# Side-chain swaps in a minibinder for a molybdate transport regulator

The target is a bacterial molybdate transport system regulatory protein, or possibly one domain of it. Its binding site spans helices and loops, mixing glycines and nonpolar side chains with charged residues.

The target sequence: MGKDRFTMRLHLWLEGDGGVVFGPGRAQLLAKVQECGSLRKAAEELGMSYRAAWGKIKKTEELIGKPLLEQSGTRKDGYSLTAFGRRLLESYTEWFRYVEKVSLEKARELFPWDIKPFE

The starting design, a 93-residue minibinder: MEYDYELLEELLSKVADRVDVEPVLRGNTAYIYIHLRLKNGKRVEVHAYIVRSGGKLSLYVNKDGRMEEVLVSKDPTEAIKRLAQEIVDMYKD

Co-folded model of the target and the binder:
């Protein structure tokens, strides 16, 4: 933190009747899978069990009716994002950045304080 | 497995019909967003984070808009169990 007075905090997720559909945790998980090519390695790097990571992805897939991951390469534990999974990650990332930007701009307009984004 | 989020979900089922624990790891901090549908049907969100520093874990829980340090420990499972207890205490009615 610099010498700024306040930090804007922002949390965005999509929720349906069945619960949380997609949020920052699943976005991070998908991004890590894309980076690693493996759900198991992604889970390990994010400090969660493979079963927990798999369960989060499967819940979203159930709620939206589309797969987010597909097996990739010759290894049984290799995964990559489906085309839809990649688009969902990209859309969430763009949505968050846009909301963060406009929220910060409006907050600085409305409040007399020096307001920073979180991070 | 560094943090047993499945255990957290299991323990929170004492007060909630639906539990979603969504961690986000940023550097040395796990930000934990907890979404509950309480057994009375009310939906609530609890925010917590765990900071790793100097071989220790510091657990912070948002209580009515204030982040309170509730535990310092070397054991990530102790931190998870304490977080579960804090939340159960908030909503056990």
């Amino acid at each position: 933190m610099g010498k700024d007075r306040f930090t804007m905090r922002l949390h965005l997720w999509l929720e349906g009747d069945g619960g949380v559909v997609f949020g920052p945790g699943r976005a991070q998980l998908l991004a890590k899978v894309q980076e690693c090519g493996s759900l198991r390695k992604a889970a390990e790097e994010l400090g969660m069990s493979y079963r927990a990571a798999w369960g989060k992805i499967k819940k979203t897939e159930e709620l939206i009716g589309k797969p987010l991951l597909e097996q990739s390469g010759t290894r049984k534990d290799g995964y990559s994002l489906t085309a839809f999974g990649r688009r969902l990650l990209e859309s969430y990332t763009e949505w968050f950045r846009y909301v963060e930007k406009v929220s910060l701009e409006k907050a600085r307009e409305l409040f007399p304080w020096d307001i920073k984004p979180f991070e | 497995m560094e943090y047993d989020y499945e255990l957290l979900e299991e323990l929170l089922s004492k007060v909630a019909d639906r539990v979603d624990v969504e961690p986000v790891l940023r550097g040395n901090t796990a930000y934990i967003y907890i979404h509950l549908r309480l057994k009375n049907g009310k939906r609530v969100e609890v925010h917590a984070y765990i900071v790793r520093s100097g071989g220790k874990l510091s657990l912070y829980v948002n209580k009515d808009g204030r982040m309170e340090e509730v535990l310092v420990s070397k054991d990530p499972t102790e931190a998870i169990k304490r977080l579960a207890q804090e939340i159960v205490d908030m909503y056990k009615d």

The binder's opening loop and first helix lie against target G47, M48, R51, A52 and K56. Its first strand runs past target V20, P24, G25 and R26, while the next two strands reach target H11, W13, E15 and F118.

All structures and binding effects here are computed predictions, not experimental findings. Each variant is made from and compared with the baseline, meaning the best design so far.

## Y31W

Does a larger aromatic ring help on the binder's second strand? With Y31W, predicted binding is essentially unchanged. Tyrosine rests against target F118, and tryptophan keeps that contact while also reaching target R9. The extra surface brings no evident benefit, so Y31 stays.

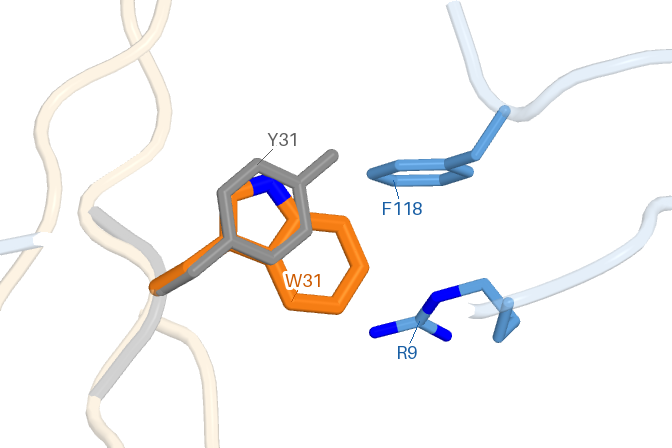
Y31W beside target R9 and F118, with the old side chain in gray, the new one in orange and target residues in blue. Only one of the repeated predictions is pictured each time, with dashes for its possible hydrogen bonds; the text counts only contacts that most of the models share.

## E22H

Can histidine replace a glutamate in the first strand? E22H greatly reduces predicted binding. Binder E22 lies along target G23, P24 and G25 and hydrogen bonds to the backbone of G25 and R26. The variant cannot be placed reliably on the target. A carboxylate is well suited to accepting hydrogen bonds from backbone NH groups, and a bulky, mostly neutral ring is probably a poor substitute. The swap is dropped.

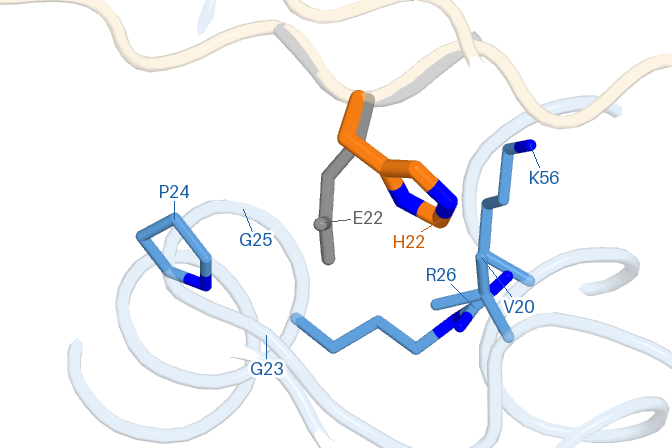
E22H laid onto the earlier design's pose, with target V20, G23, P24, G25, R26 and K56.

## Y3N+Y33T

What happens when tyrosines in the opening loop and second strand both shrink? Predicted binding stays about the same with Y3N+Y33T. Binder position 3 bonds to target G47 backbone to backbone, which asparagine does too. Binder Y33 sits against target H11 and P24, whereas threonine only grazes H11. The pair is tolerated despite that loss, but is not carried forward.

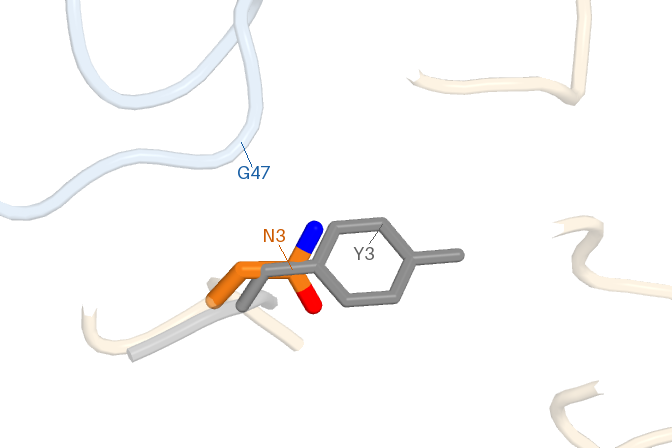
The Y3N swap beside target G47.

## M1T

Does the binder's very first residue matter? M1T improves predicted binding. Methionine only brushes target M48, and threonine has similarly faint contact with target G47, so the contacts do not explain the gain. This variant becomes the baseline.

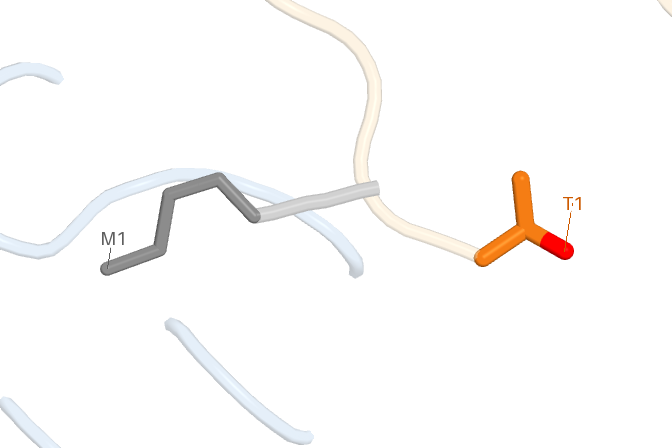
M1T with the old binder laid onto the new pose and no target residue close enough to draw.

## E2I

How does a nonpolar residue fare next along the loop? Predicted binding is improved by E2I, which joins the baseline. Glutamate lies against target G47, M48 and S49 without forming a salt bridge, and isoleucine keeps G47 and M48. A hydrocarbon side chain plausibly suits this glycine and methionine surface better than an unpaired charge does.

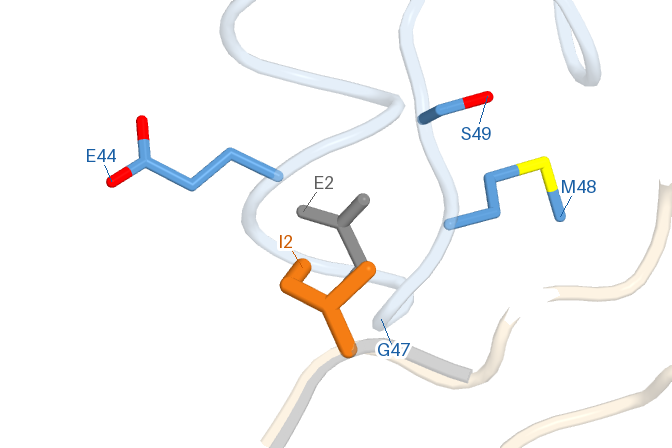
E2I with target E44, G47, M48 and S49.

## D20E

Is there room for a longer acid at position 20 of the first strand? Predicted binding is sharply reduced with D20E. Aspartate touches target V20 and forms salt bridges with target R26 and K56. Glutamate keeps V20 and R26 but trades K56 for K59, and elsewhere the binder's own R26 loses contact with target E119. Since the charge is the same, the extra methylene may be disturbing how the strand sits. D20 stays.

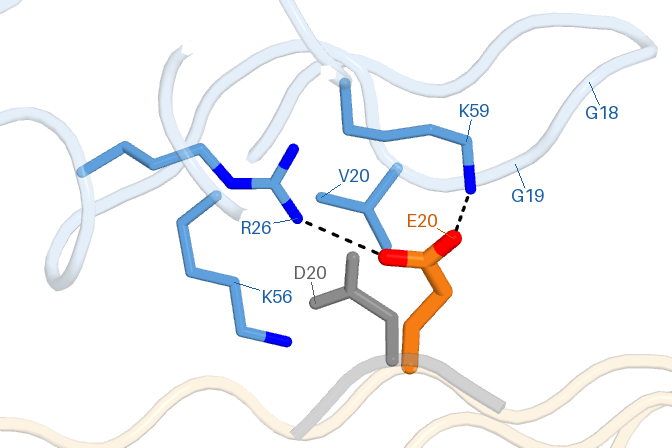
D20E among target G18, G19, V20, R26, K56 and K59.

## E22D

What about a shorter acid at position 22? E22D improves predicted binding and is carried forward. Aspartate preserves glutamate's hydrogen bonds to the backbone of target G25 and R26, along with the salt bridge to R26 seen in the baseline. It still touches G25 but gives up G23 and P24, and binder D20 loses its bridge to target K56. The shorter side chain may hold the same polar contacts with less flexibility to give up on binding.

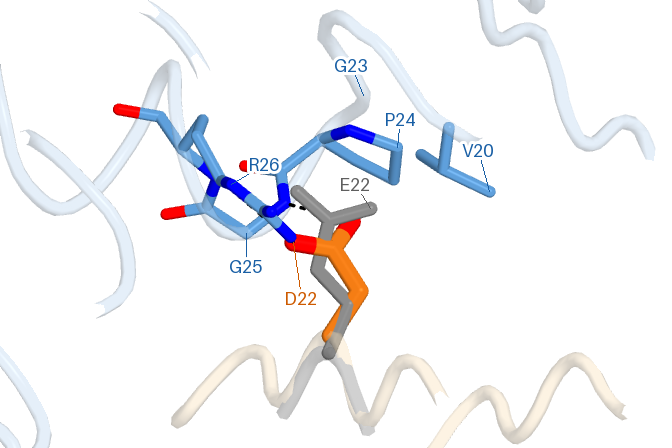
E22D with target V20, G23, P24, G25 and R26.

## Y33S

Can serine stand in for tyrosine 33 on the second strand? Y33S reduces predicted binding and is set aside. The ring's contacts with target H11 and P24 dwindle to a faint touch on H11. Binder H47 now meets H11, while binder R26 loses a salt bridge to target E119.

Losing the ring may not be the whole explanation, since threonine is tolerated here alongside Y3N on an earlier baseline. Threonine's branched side chain favors strands and may support the sheet better than serine does.

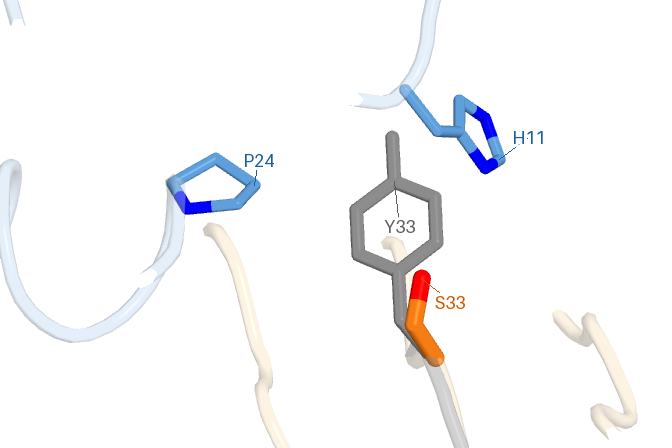
Y33S beside target H11 and P24.

## V21W

What does a bulky side chain do at position 21 of the first strand? With V21W, predicted binding is greatly reduced. Both residues hydrogen bond to target K56 through their own backbone, so the losses lie elsewhere. The salt bridges from binder E9 to target K56 and binder R26 to target E119 disappear, and binder Y33 leaves target P24. Tryptophan probably shifts the surrounding interface, and the baseline keeps valine.

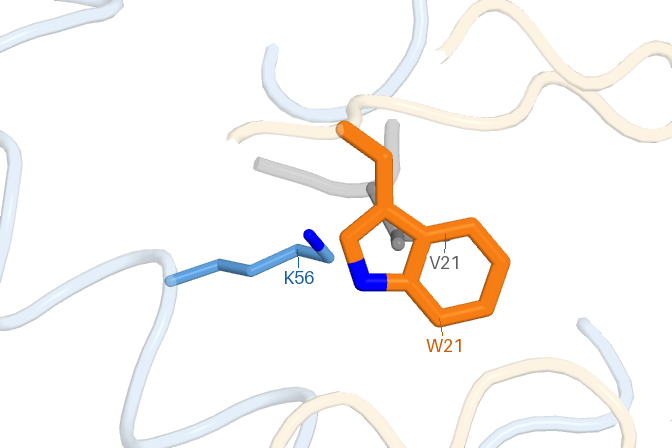
V21W next to target K56.

## Y3F+Y5F

Do the tyrosine hydroxyls in the opening loop and first helix matter? Removing both with Y3F+Y5F strongly reduces predicted binding. Binder F3 retains the backbone hydrogen bond to target G47, and F5 rests on target M48 as Y5 does. These contacts do not account for the drop, and this variant alone cannot assign it to either swap. Neither is kept.

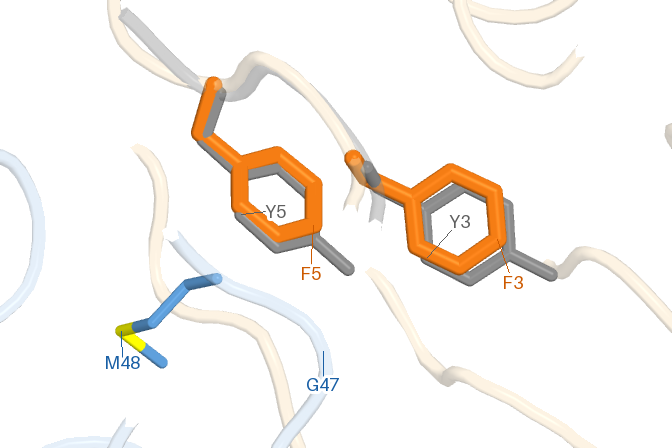
Y3F+Y5F with target G47 and M48.

## Y5F

What does the helix swap do by itself? Predicted binding is again greatly reduced, so Y5F is enough to account for the paired result. Binder Y5 lies against target M48, but this variant has no dependable pose to compare. The hydroxyl may help orient the ring or stabilize the binder's fold, although no target hydrogen bond to it is evident. Tyrosine stays.

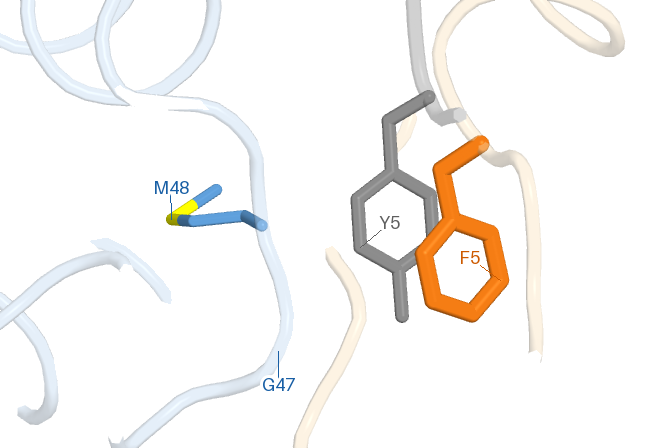
Y5F with target G47 and M48.

## R18K

Are arginine and lysine interchangeable at position 18 of the first strand? R18K leaves predicted binding about level. Arginine hydrogen bonds to the backbone of target D17 and lies against G18, while lysine only skims G18. Binder D20 gains a salt bridge to target K59. Either that compensates or the arginine contacts contribute little, and the baseline stays as it is.

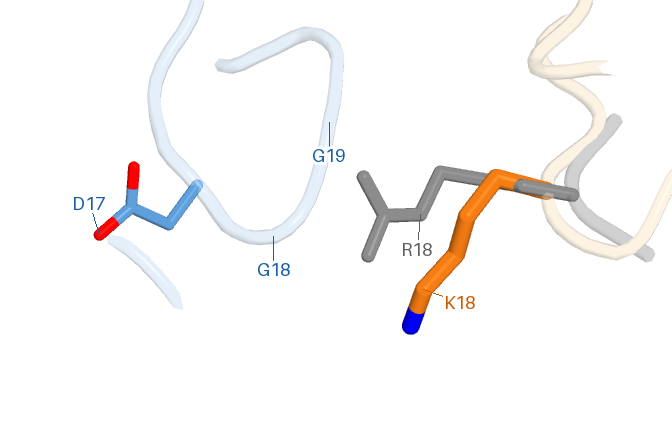
R18K beside target D17, G18 and G19.

## V21Y

How does tyrosine fare at position 21? Predicted binding is reduced by V21Y, and valine remains. Tyrosine keeps the backbone hydrogen bond to target K56 and also leans against that lysine, while binder D22 gains contact with target G23. As with tryptophan, however, binder E9 and R26 lose their bridges to target K56 and E119. Both results suggest that a large ring here unsettles the charge pairs.

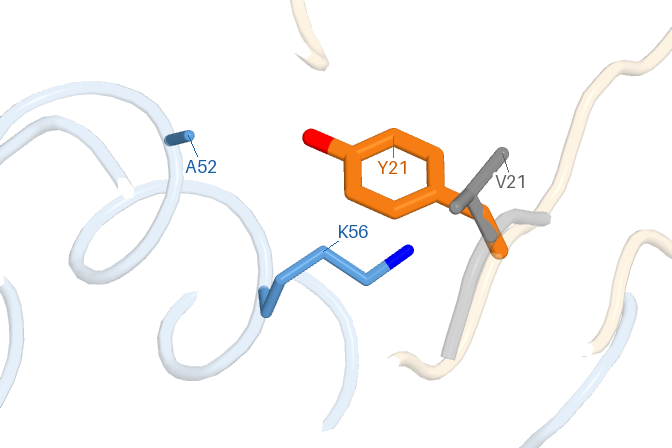
V21Y with target A52 and K56.

## I2V

Does trimming the loop isoleucine by one carbon make a difference? Predicted binding is effectively unchanged with I2V. Valine covers the same target residues, G47 and M48, though binder R26 loses its bridge to target E119. Either branched nonpolar side chain seems to serve, and the baseline retains I2.

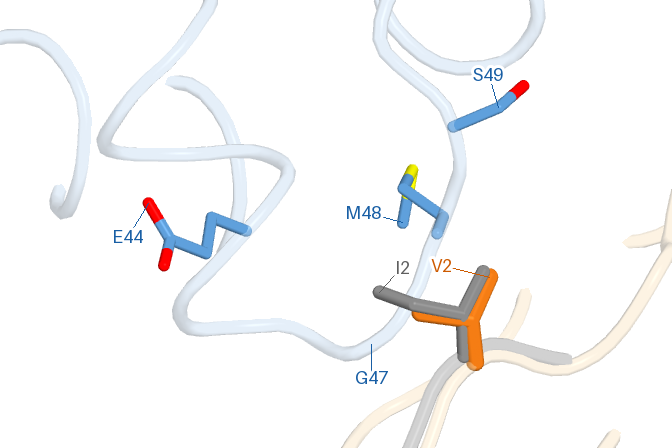
I2V with target E44, G47, M48 and S49.

## E6D

What if the acid at position 6 of the first helix is shortened? E6D has little effect on predicted binding and is not adopted. Glutamate contacts target R51 and A52 and forms a salt bridge with R51, whereas aspartate reaches only A52. Elsewhere, binder R18 gains a hydrogen bond to the backbone of target G18, and binder D20 pairs with target K59. The R51 bridge appears dispensable, though those gains could mask its loss.

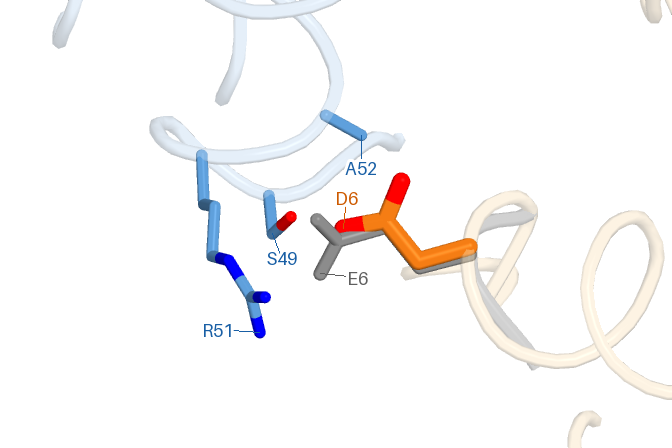
E6D beside target S49, R51 and A52.

## E6L+R18Q

What comes of removing a charge from both the first helix and the first strand? E6L+R18Q improves predicted binding and becomes the baseline. Leucine gives up the salt bridge but stays against target R51 and A52. Glutamine keeps arginine's hydrogen bond to the backbone of target D17 while losing contact with G18.

Leucine may suit the alanine and the hydrocarbon stem of R51, and glutamine may help by removing positive charge near a site rich in basic residues. Neither swap is tested alone, so the gain belongs to the pair.

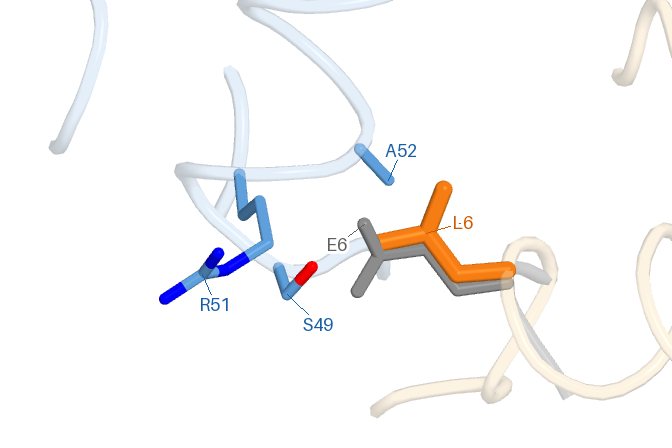
The E6L swap beside target S49, R51 and A52.

## D22A

Can position 22 do without its carboxylate? D22A severely reduces predicted binding and is discarded. Aspartate bonds to the backbone of target G25 and R26 and pairs with the R26 side chain, while alanine makes no consistent contact with the target. Together with the histidine result, this points to the acidic group as an anchor for the strand.

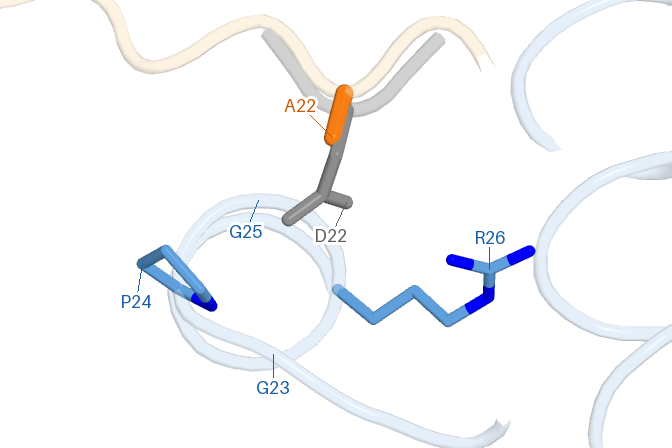
D22A with target G23, P24, G25 and R26.

## M1T+E2I+E6L+R18Q+E22D

The best design overall carries these five swaps. Its predicted binding is greatly improved over the start, and its interface is modelled with confidence.

The final sequence: TIYDYLLLEELLSKVADQVDVDPVLRGNTAYIYIHLRLKNGKRVEVHAYIVRSGGKLSLYVNKDGRMEEVLVSKDPTEAIKRLAQEIVDMYKD

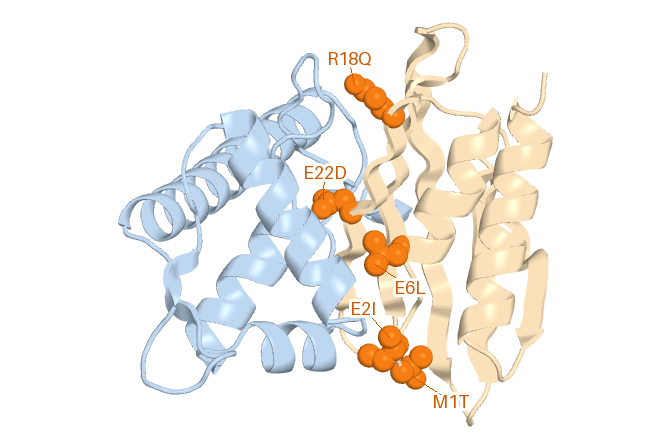
The final complex, with the target in pale blue, the binder in pale orange and side chains that differ from the start as orange spheres.

## What this target wants from a binder

The predictions favor a first strand with short acids at positions 20 and 22. Both aspartates pair with target R26, and D22 also bonds to the backbone of target G25 and R26. Between them, a compact valine fares better than either aromatic tried. The backbones of binder V21 and L25 add hydrogen bonds to target K56 and Q28.

Near target G47 and M48, the predictions favor threonine at binder position 1, a branched nonpolar residue at 2 and tyrosine at 5, while position 3 works through its backbone. Leucine at 6 and glutamine at 18 are favored as a pair. Position 31 accepts tyrosine or tryptophan against target F118, and Y33 covers target H11 and P24. Binder E9, H35 and R43 meet target K56, W13 and E15 respectively, but their preferences are untested.

For predicted binding, the changes to avoid are removing the acid at 22, lengthening it at 20, placing a large ring at 21, stripping the hydroxyl from Y5 and cutting Y33 down to serine.